The target is a MACPF-like domain-containing protein from Rhizoctonia solani, possibly just one domain of it.

Target sequence: MNIPQAIDDNDRGNNNLTPPPELSNHLGENSHILKSSGWLCGFRVENQTRPQVLPHQVASYVDGAAPFIEGTTEVVSELITTYNKRESNYVHHGWSVGAIRTISPWTLSRIHATNQKNEEGTWITKRNLVVRRRVQVLPRYLAPTPEFKVAIKEALGRSTRFERFQAVYHTLNHWGDVVPLEVEIGTSLALTDTETNFAQVK

Starting nanobody, numbered sequentially along the chain: QVQLVESGGGLVQAGGSLRLSCAASGSSFSSYTMGWYRQAPGKQRDFLAVISSNGIFEYADSVKGRFTISRDNAKNTAYLQMNSLKVEDTAVYYCAAFGVLSVKKEYWGQGTQVTVSS

Modelled complex:
Amino acid sequence: MNIPQAIDDNDRGNNNLTPPPELSNHLGENSHILKSSGWLCGFRVENQTRPQVLPHQVASYVDGAAPFIEGTTEVVSELITTYNKRESNYVHHGWSVGAIRTISPWTLSRIHATNQKNEEGTWITKRNLVVRRRVQVLPRYLAPTPEFKVAIKEALGRSTRFERFQAVYHTLNHWGDVVPLEVEIGTSLALTDTETNFAQVK
Amino acid sequence: QVQLVESGGGLVQAGGSLRLSCAASGSSFSSYTMGWYRQAPGKQRDFLAVISSNGIFEYADSVKGRFTISRDNAKNTAYLQMNSLKVEDTAVYYCAAFGVLSVKKEYWGQGTQVTVSS
Repeated sequence: MNIPQAIDDNDRGNNNLTPPPELSNHLGENSHILKSSGWLCGFRVENQTRPQVLPHQVASYVDGAAPFIEGTTEVVSELITTYNKRESNYVHHGWSVGAIRTISPWTLSRIHATNQKNEEGTWITKRNLVVRRRVQVLPRYLAPTPEFKVAIKEALGRSTRFERFQAVYHTLNHWGDVVPLEVEIGTSLALTDTETNFAQVK
Repeated sequence: QVQLVESGGGLVQAGGSLRLSCAASGSSFSSYTMGWYRQAPGKQRDFLAVISSNGIFEYADSVKGRFTISRDNAKNTAYLQMNSLKVEDTAVYYCAAFGVLSVKKEYWGQGTQVTVSS
């Protein structure tokens, strides 16, 4: 299975996030790290920075569901080439190429409408990961939180297609464009530079 | 910045009714989605009800038909009317506010105790 999102355990943590209830009850040390990583929260896709975690939980587990948590000792060394600034920033900050490629055309059109520049070029990232835990959940085990659900219903209830379109854009800007289905907990070190500068160092 | 203060909690006998209020201060209440949650000792926080700025609502299945969420934008107050209370409804009840356009924050009250005796 290709993993659509990656979150670095060196997370810069927004401790204002509401923790998921099941996560708080079962994970101990890992629960704190997952809360700070924005697990079950929405992330807003940006062109100029890493995806921004938003403070609202947008998903919860359906009855009887829990995330799958796997202990591992995996060391990964990667050399990744990216062709625009957004992707180079995401990879540098721990997102997998597979996760980046799952960003929908709808989300990309929203970013385009905001006129955020996405510089074209070639970047090389050298990345070393020590993965200690893998946490994942199948989409069918998630449901939208009630507060997110009413926000979507309100946006879709607008009278014209144009108003609905605008309202959905505003709603996603507030609640996020993506929700991670998998996070890897561990340590990472990344170096990213342009292809020209990277070749000079080699 | 929003401050939320819950009131109306207390002791009530099973089968009785109670109305909780959540007064908001410090910002434009009319733009917030308001919600009610509860947490019993040793249990996870449960969703109860939420109402959007335009009056769209959702309820947890466990309280449908017994609880009613409402809001009064002129008074900057959200309400939870609780009828046919059961001992299982004993918990600390929390009000929450979720912004729409400027929201990088959600706000929570300190909670109010509701105790249902048999």

All structures and binding effects described here are computed predictions, not experimental measurements.

## Variant 1: E58L

The starting nanobody is the first template, the design that a variant is built on and compared with. It has no reliable placement on the target, so its E58, in CDR2, has no known partner. What happens when E58L trades this acid for a hydrophobic side chain?

Result: The variant ranks worse, and the template stays. The placement remains uncertain, so contacts cannot explain the difference.

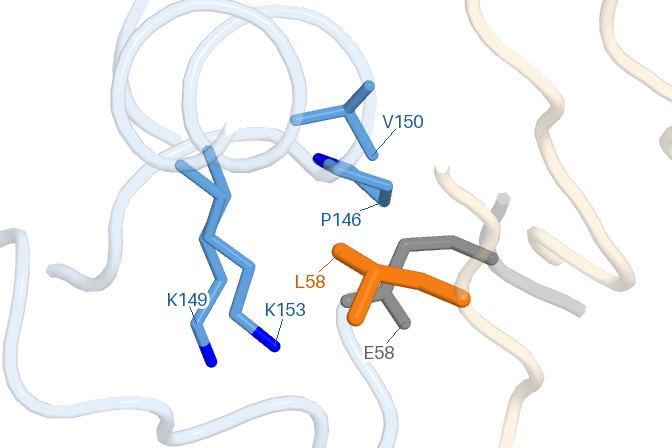
E58L near target P146, K149, V150 and K153, with the old side chain in gray, the new one in orange and target residues in blue. Here and below, any dashes link polar atoms that lie close in one sampled model; some don't hold up in repeat predictions, and the text doesn't count them.

## Variant 2: V50R

Binder V50, also in CDR2, likewise has no defined contacts. How does V50R, which introduces a long, positive side chain, compare?

Result: It is inferior by the score and is dropped. Again the model finds no dependable binding mode from which to read a cause.

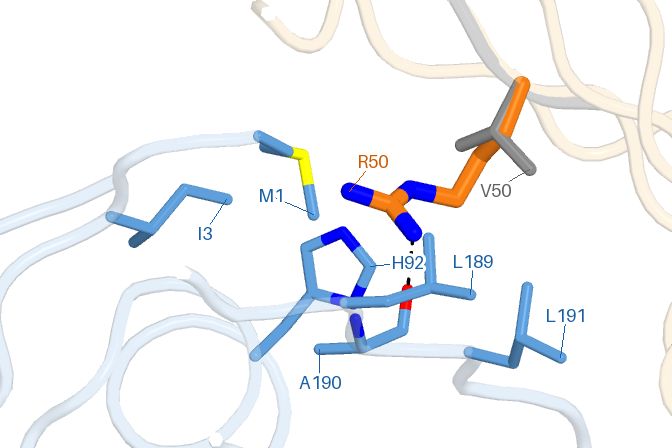
V50R, with the old binder laid onto the new pose, near target M1, I3, H92 and L189 to L191.

## Variant 3: T33L

Binder T33 is a small polar residue in CDR1, with no assignable partner. What does the larger, nonpolar leucine of T33L do?

Result: The substitution is predicted to stabilize the complex, and this variant becomes the template. The nanobody now has a credible position, with L33 resting against target E147 and W175. Leucine probably supplies a hydrophobic anchor against the tryptophan ring that threonine could not.

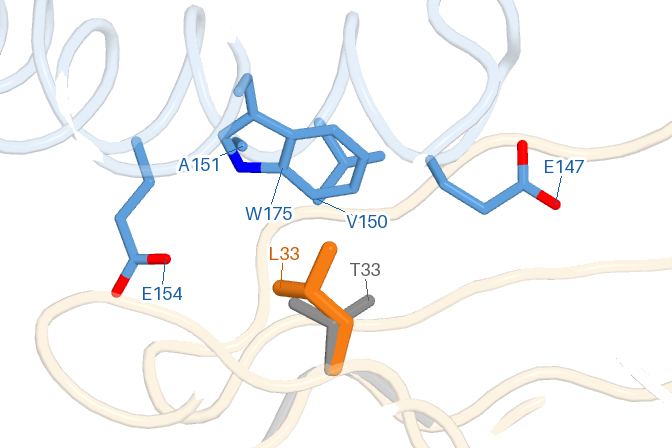
T33L, with the old binder laid onto the new pose, beside target E147, V150, A151, E154 and W175.

## Variant 4: S52D

In CDR2, binder S52 grazes target V150 and E154. How does the complex respond to the negative charge of S52D?

Result: Predicted affinity falls sharply, and serine is kept. The nanobody can no longer be placed reliably. A plausible cause is that aspartate crowds a tight spot and repels E154.

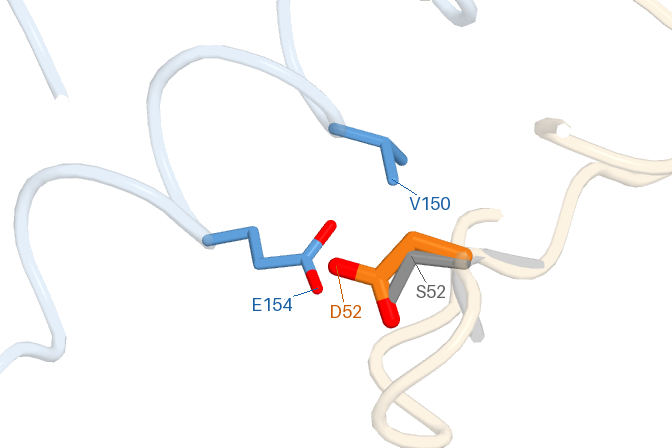
S52D, with the variant laid onto the earlier pose, beside target V150 and E154.

## Variant 5: S52R+S53H

Binder S52 lies at the edge of target V150 and E154, and its neighbor S53 brushes E154. What follows when S52R+S53H puts arginine and histidine near that acid?

Result: The variant ranks far worse and is discarded. Its binding mode is undefined. Opposite charges might attract, but the larger side chains may simply not fit against the target helix. Neither substitution can be blamed separately.

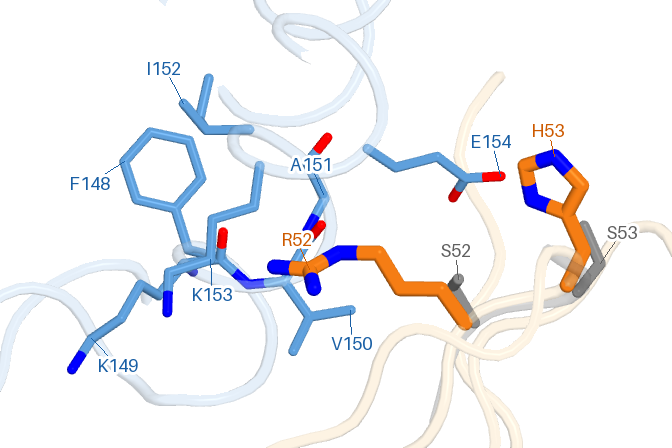
S52R+S53H, with the variant laid onto the earlier pose, along target F148 to E154.

## Variant 6: S52R+F57M

Like S52, binder F57 in CDR2 makes only slight contact with target V150. How does S52R+F57M fare, pairing the arginine with a flexible methionine?

Result: The modelled interaction gets much weaker, so the template stands. Once more there is no trustworthy placement. Arginine is common to this variant and the previous one, which suggests limited room at position 52, although it is not tested alone.

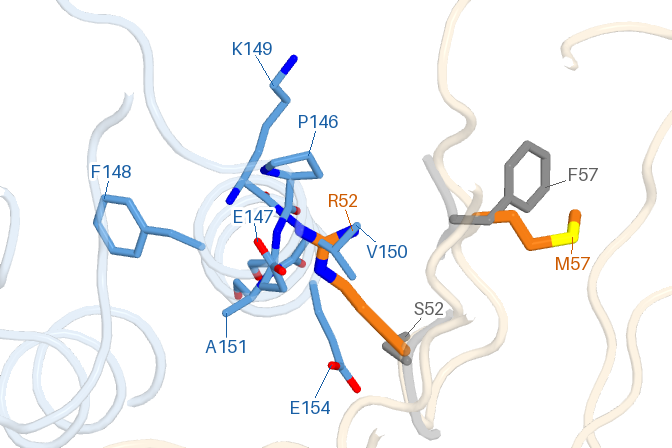
S52R+F57M, with the variant laid onto the earlier pose, near target P146 to A151 and E154.

## Variant 7: L33K

Binder L33 lies against target E147 and W175, an acid and an aromatic ring. What is the effect of the positive charge brought by L33K?

Result: Lysine is predicted to destabilize the complex greatly, and leucine stays. The defined binding mode disappears. Despite the nearby acids, this site seems to favor nonpolar contact, perhaps because burying a charge here costs too much.

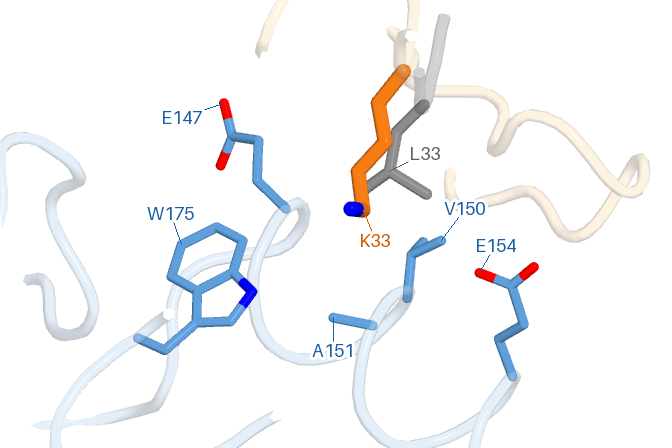
L33K beside target E147, V150, A151, E154 and W175.

## Variant 8: K104P

Binder K104, in CDR3, leans on target H174 and sits close to the like charge of target R44. What happens when K104P substitutes a rigid, neutral proline?

Result: Predicted affinity rises, making this the new template. The nanobody shifts, P104 nestles against target L54, P55 and H174, and binder V100 gains a backbone hydrogen bond to H174. Relief of charge repulsion, added nonpolar contact and a stiffer loop may all contribute.

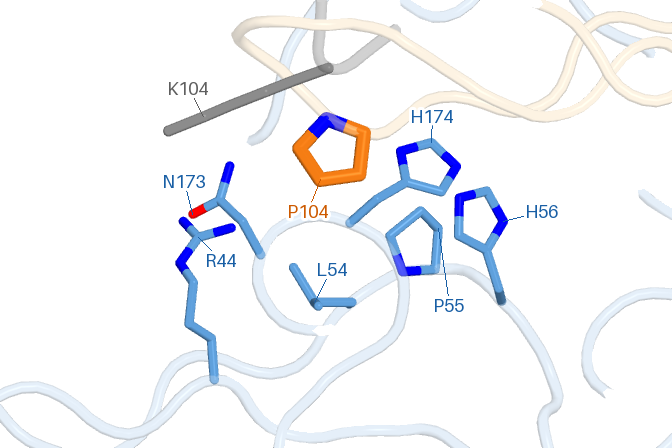
K104P among target R44, L54, P55, H56, N173 and H174.

## Variant 9: L33F+K105T

Binder L33 contacts target E147 and W175, while K105 in CDR3 only skims target H56. How does L33F+K105T, an aromatic ring plus a shorter neutral residue, compare?

Result: The pair is superior by the score, and both substitutions are carried forward. F33 fits against target V150, A151 and W175, whereas T105 lightly touches P55 and H56. Binder N54 also gains a backbone hydrogen bond to target E154. Phenylalanine may fill the hydrophobic patch more fully, but its share of the gain is not isolated.

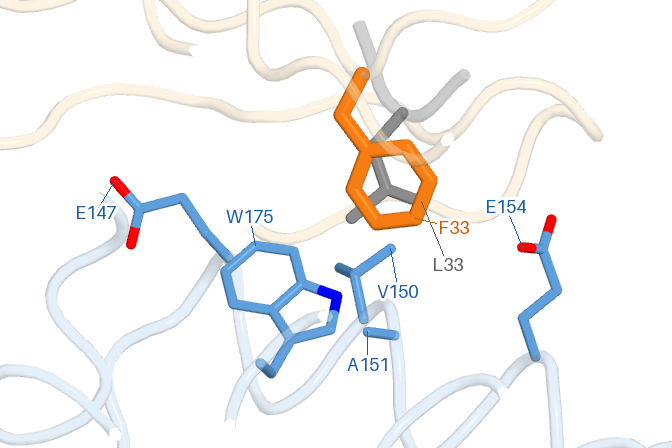
L33F beside target E147, V150, A151, E154 and W175.

## Variant 10: N54S+G99D

Binder N54, in CDR2, rests on target E154 and hydrogen bonds to it through both side chain and backbone. G99, in CDR3, has a backbone hydrogen bond to target H56. What does N54S+G99D do?

Result: The modelled interaction gets stronger, and the variant takes over as the template. S54 keeps a hydrogen bond to E154, and D99 keeps the backbone bond to H56. Binder framework residue F47 gains contact with target E147, while V100 loses its backbone bond to target H174. These mixed changes do not clearly explain the gain or assign it to either substitution.

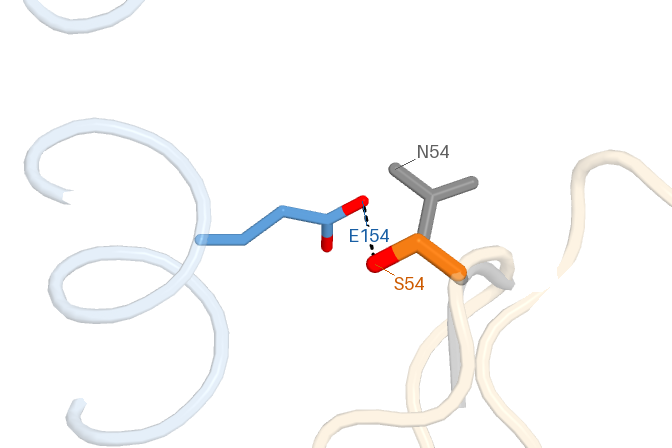
N54S beside target E154.

## Variant 11: S102P+E106S

In CDR3, binder S102 makes a backbone hydrogen bond to target H174, and E106 lies against target H56 and hydrogen bonds to it. What comes of S102P+E106S?

Result: The template is retained, as the variant ranks far worse. P102 hardly reaches H174, and S106 has no steady partner. Binder D99 and L101 lose their backbone bonds to H56 and H174 respectively, and F33 leaves target W175. New contacts from V100 and L101 to H174 apparently do not compensate. Proline has no backbone NH to donate and serine is short, so each could undermine the loop's hold.

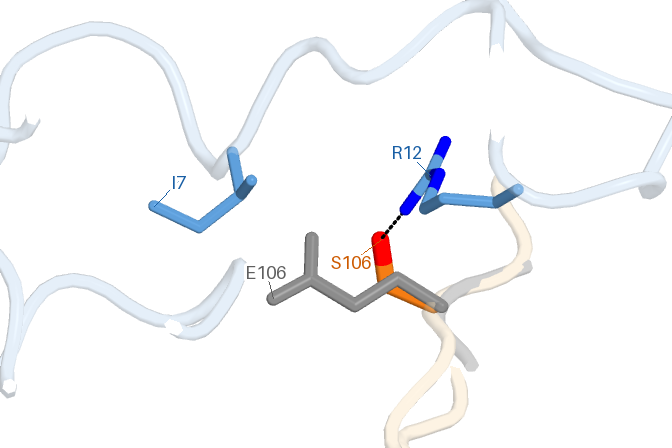
E106S, with the old binder laid onto the new pose, near target I7 and R12.

## Variant 12: F33H+E106F

Binder F33 covers target V150, A151 and W175, and E106 hydrogen bonds to target H56. How does F33H+E106F fare, with a polar ring at the first site and a nonpolar ring at the second?

Result: Predicted affinity drops steeply, and neither substitution is kept. The nanobody shifts, leaving H33 in faint contact with target V150, A151 and E154. F106 lies against H56 and E147, but its side chain cannot hydrogen bond. Binder F98 leaves H56 and gains contact with W175, E58 meets target K149, and D99 loses its bond to H56. Both sites probably suffer from mismatched chemistry, in unknown proportions.

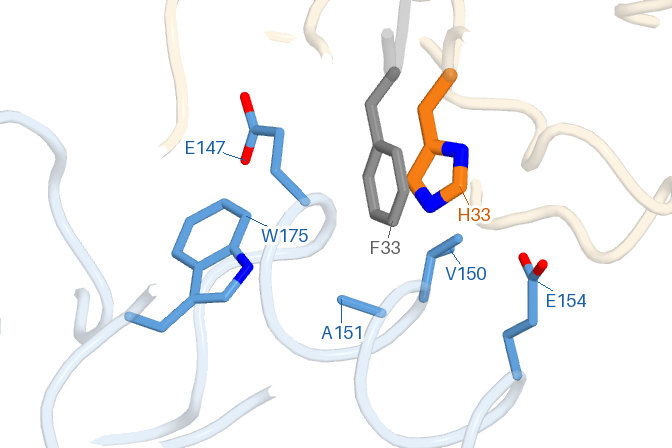
F33H beside target E147, V150, A151, E154 and W175.

## Variant 13: E106S

Binder E106 both touches and hydrogen bonds to target H56. What does E106S do on its own?

Result: It is predicted to destabilize the complex, so glutamate stays. S106 makes no lasting target contact, and binder D99 again loses its backbone bond to H56. Glutamate's reach probably helps hold CDR3 against this histidine. The decline is smaller than with S102P+E106S, implying that the proline adds a cost in that pair.

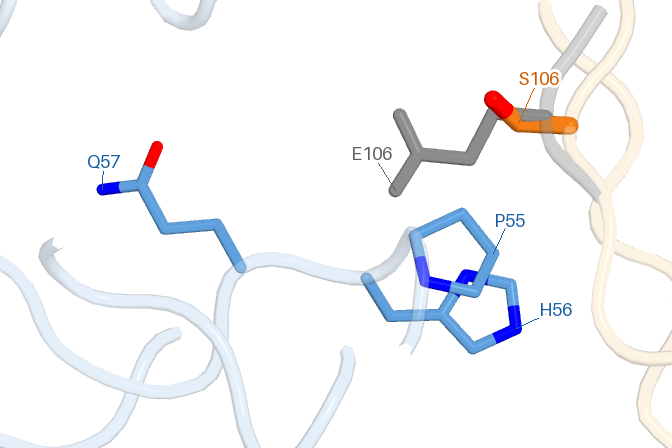
E106S beside target P55, H56 and Q57.

## Variant 14: V50F+S52Y

Binder V50 sits against target P146, E147 and V150, and S52 now hydrogen bonds to target E154. What happens when V50F+S52Y places two aromatic rings here?

Result: The variant is far inferior by the score and is set aside. No reliable placement survives. The rings probably overfill the space against the helix, in keeping with the other enlargements of position 52, although their effects cannot be separated.

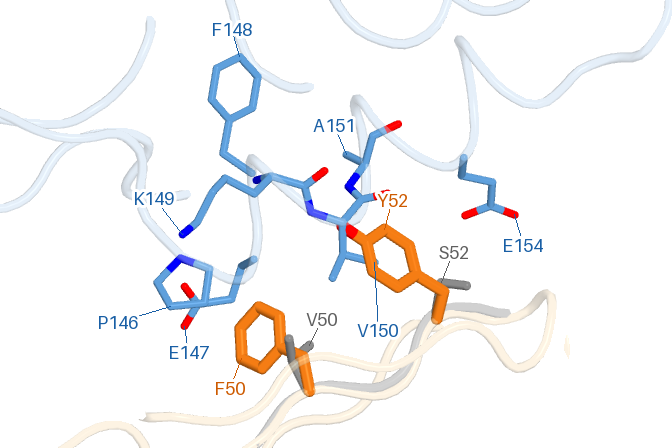
V50F+S52Y, with the variant laid onto the earlier pose, along target P146 to A151 and E154.

## Variant 15: S54R+E106S

Binder S54 hydrogen bonds to target E154, as E106 does to target H56. How does S54R+E106S compare?

Result: The modelled interaction gets weaker, leaving the template unchanged. R54 rests on E154 and makes a backbone hydrogen bond to it, but also approaches the like charge of target R158. S106 only grazes H56. Because E106S alone also ranks worse, arginine's own effect is unclear; it does not rescue the variant.

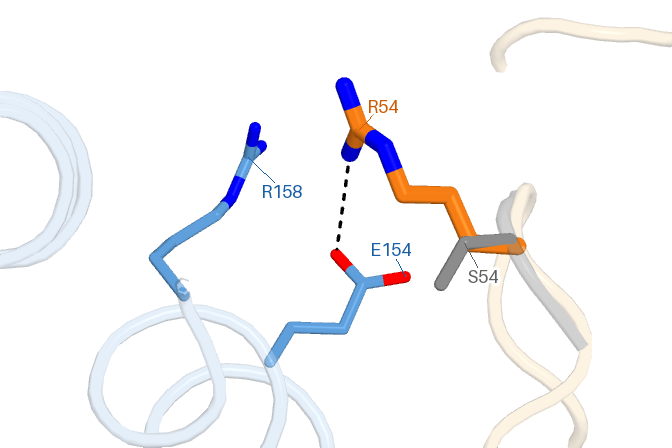
S54R beside target E154 and R158.

## What the target wants

The best design overall is variant 10, carrying T33F, N54S, G99D, K104P and K105T. It ranks far better than the start, and its predicted interface is moderately confident.

Final sequence: QVQLVESGGGLVQAGGSLRLSCAASGSSFSSYFMGWYRQAPGKQRDFLAVISSSGIFEYADSVKGRFTISRDNAKNTAYLQMNSLKVEDTAVYYCAAFDVLSVPTEYWGQGTQVTVSS

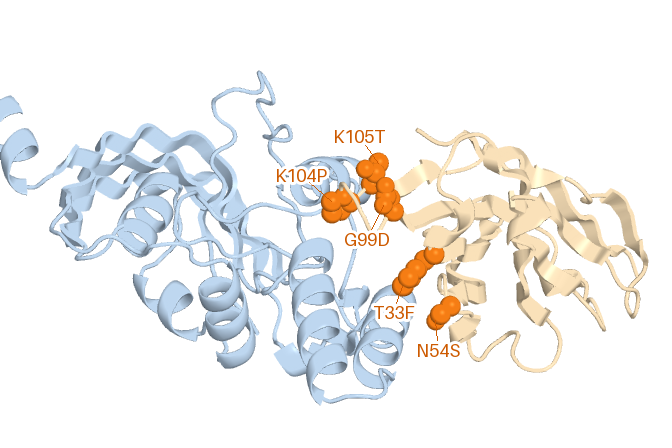
The final complex, with the target in pale blue, the binder in pale orange and side chains that differ from the start as orange spheres.

The predictions favor a hydrophobic side chain, leucine or phenylalanine, at binder position 33, where F33 meets target V150, A151 and W175. Along the neighboring helix they favor a compact CDR2: binder V50 contacts target P146, E147 and V150, while S52, S53 and S54 all hydrogen bond to E154. Binder Y37 and F47 engage target E147, I56 lies along the helix, and E58 forms a salt bridge with target K153, though these contacts are not individually tested in this pose.

In CDR3, the favored arrangement has backbone hydrogen bonds from binder D99 to target H56, from V100 to H170, and from L101 and S102 to H174. Position 104 suits a neutral proline against target P55 and H174, and position 106 suits a glutamate that reaches H56.

The predictions argue against charge at binder position 33, bulk or negative charge at 52, lysine at 104 near target R44, and shortening E106. Histidine at 33, phenylalanine at 50 or 106 and proline at 102 are also suspect, on evidence from paired substitutions only.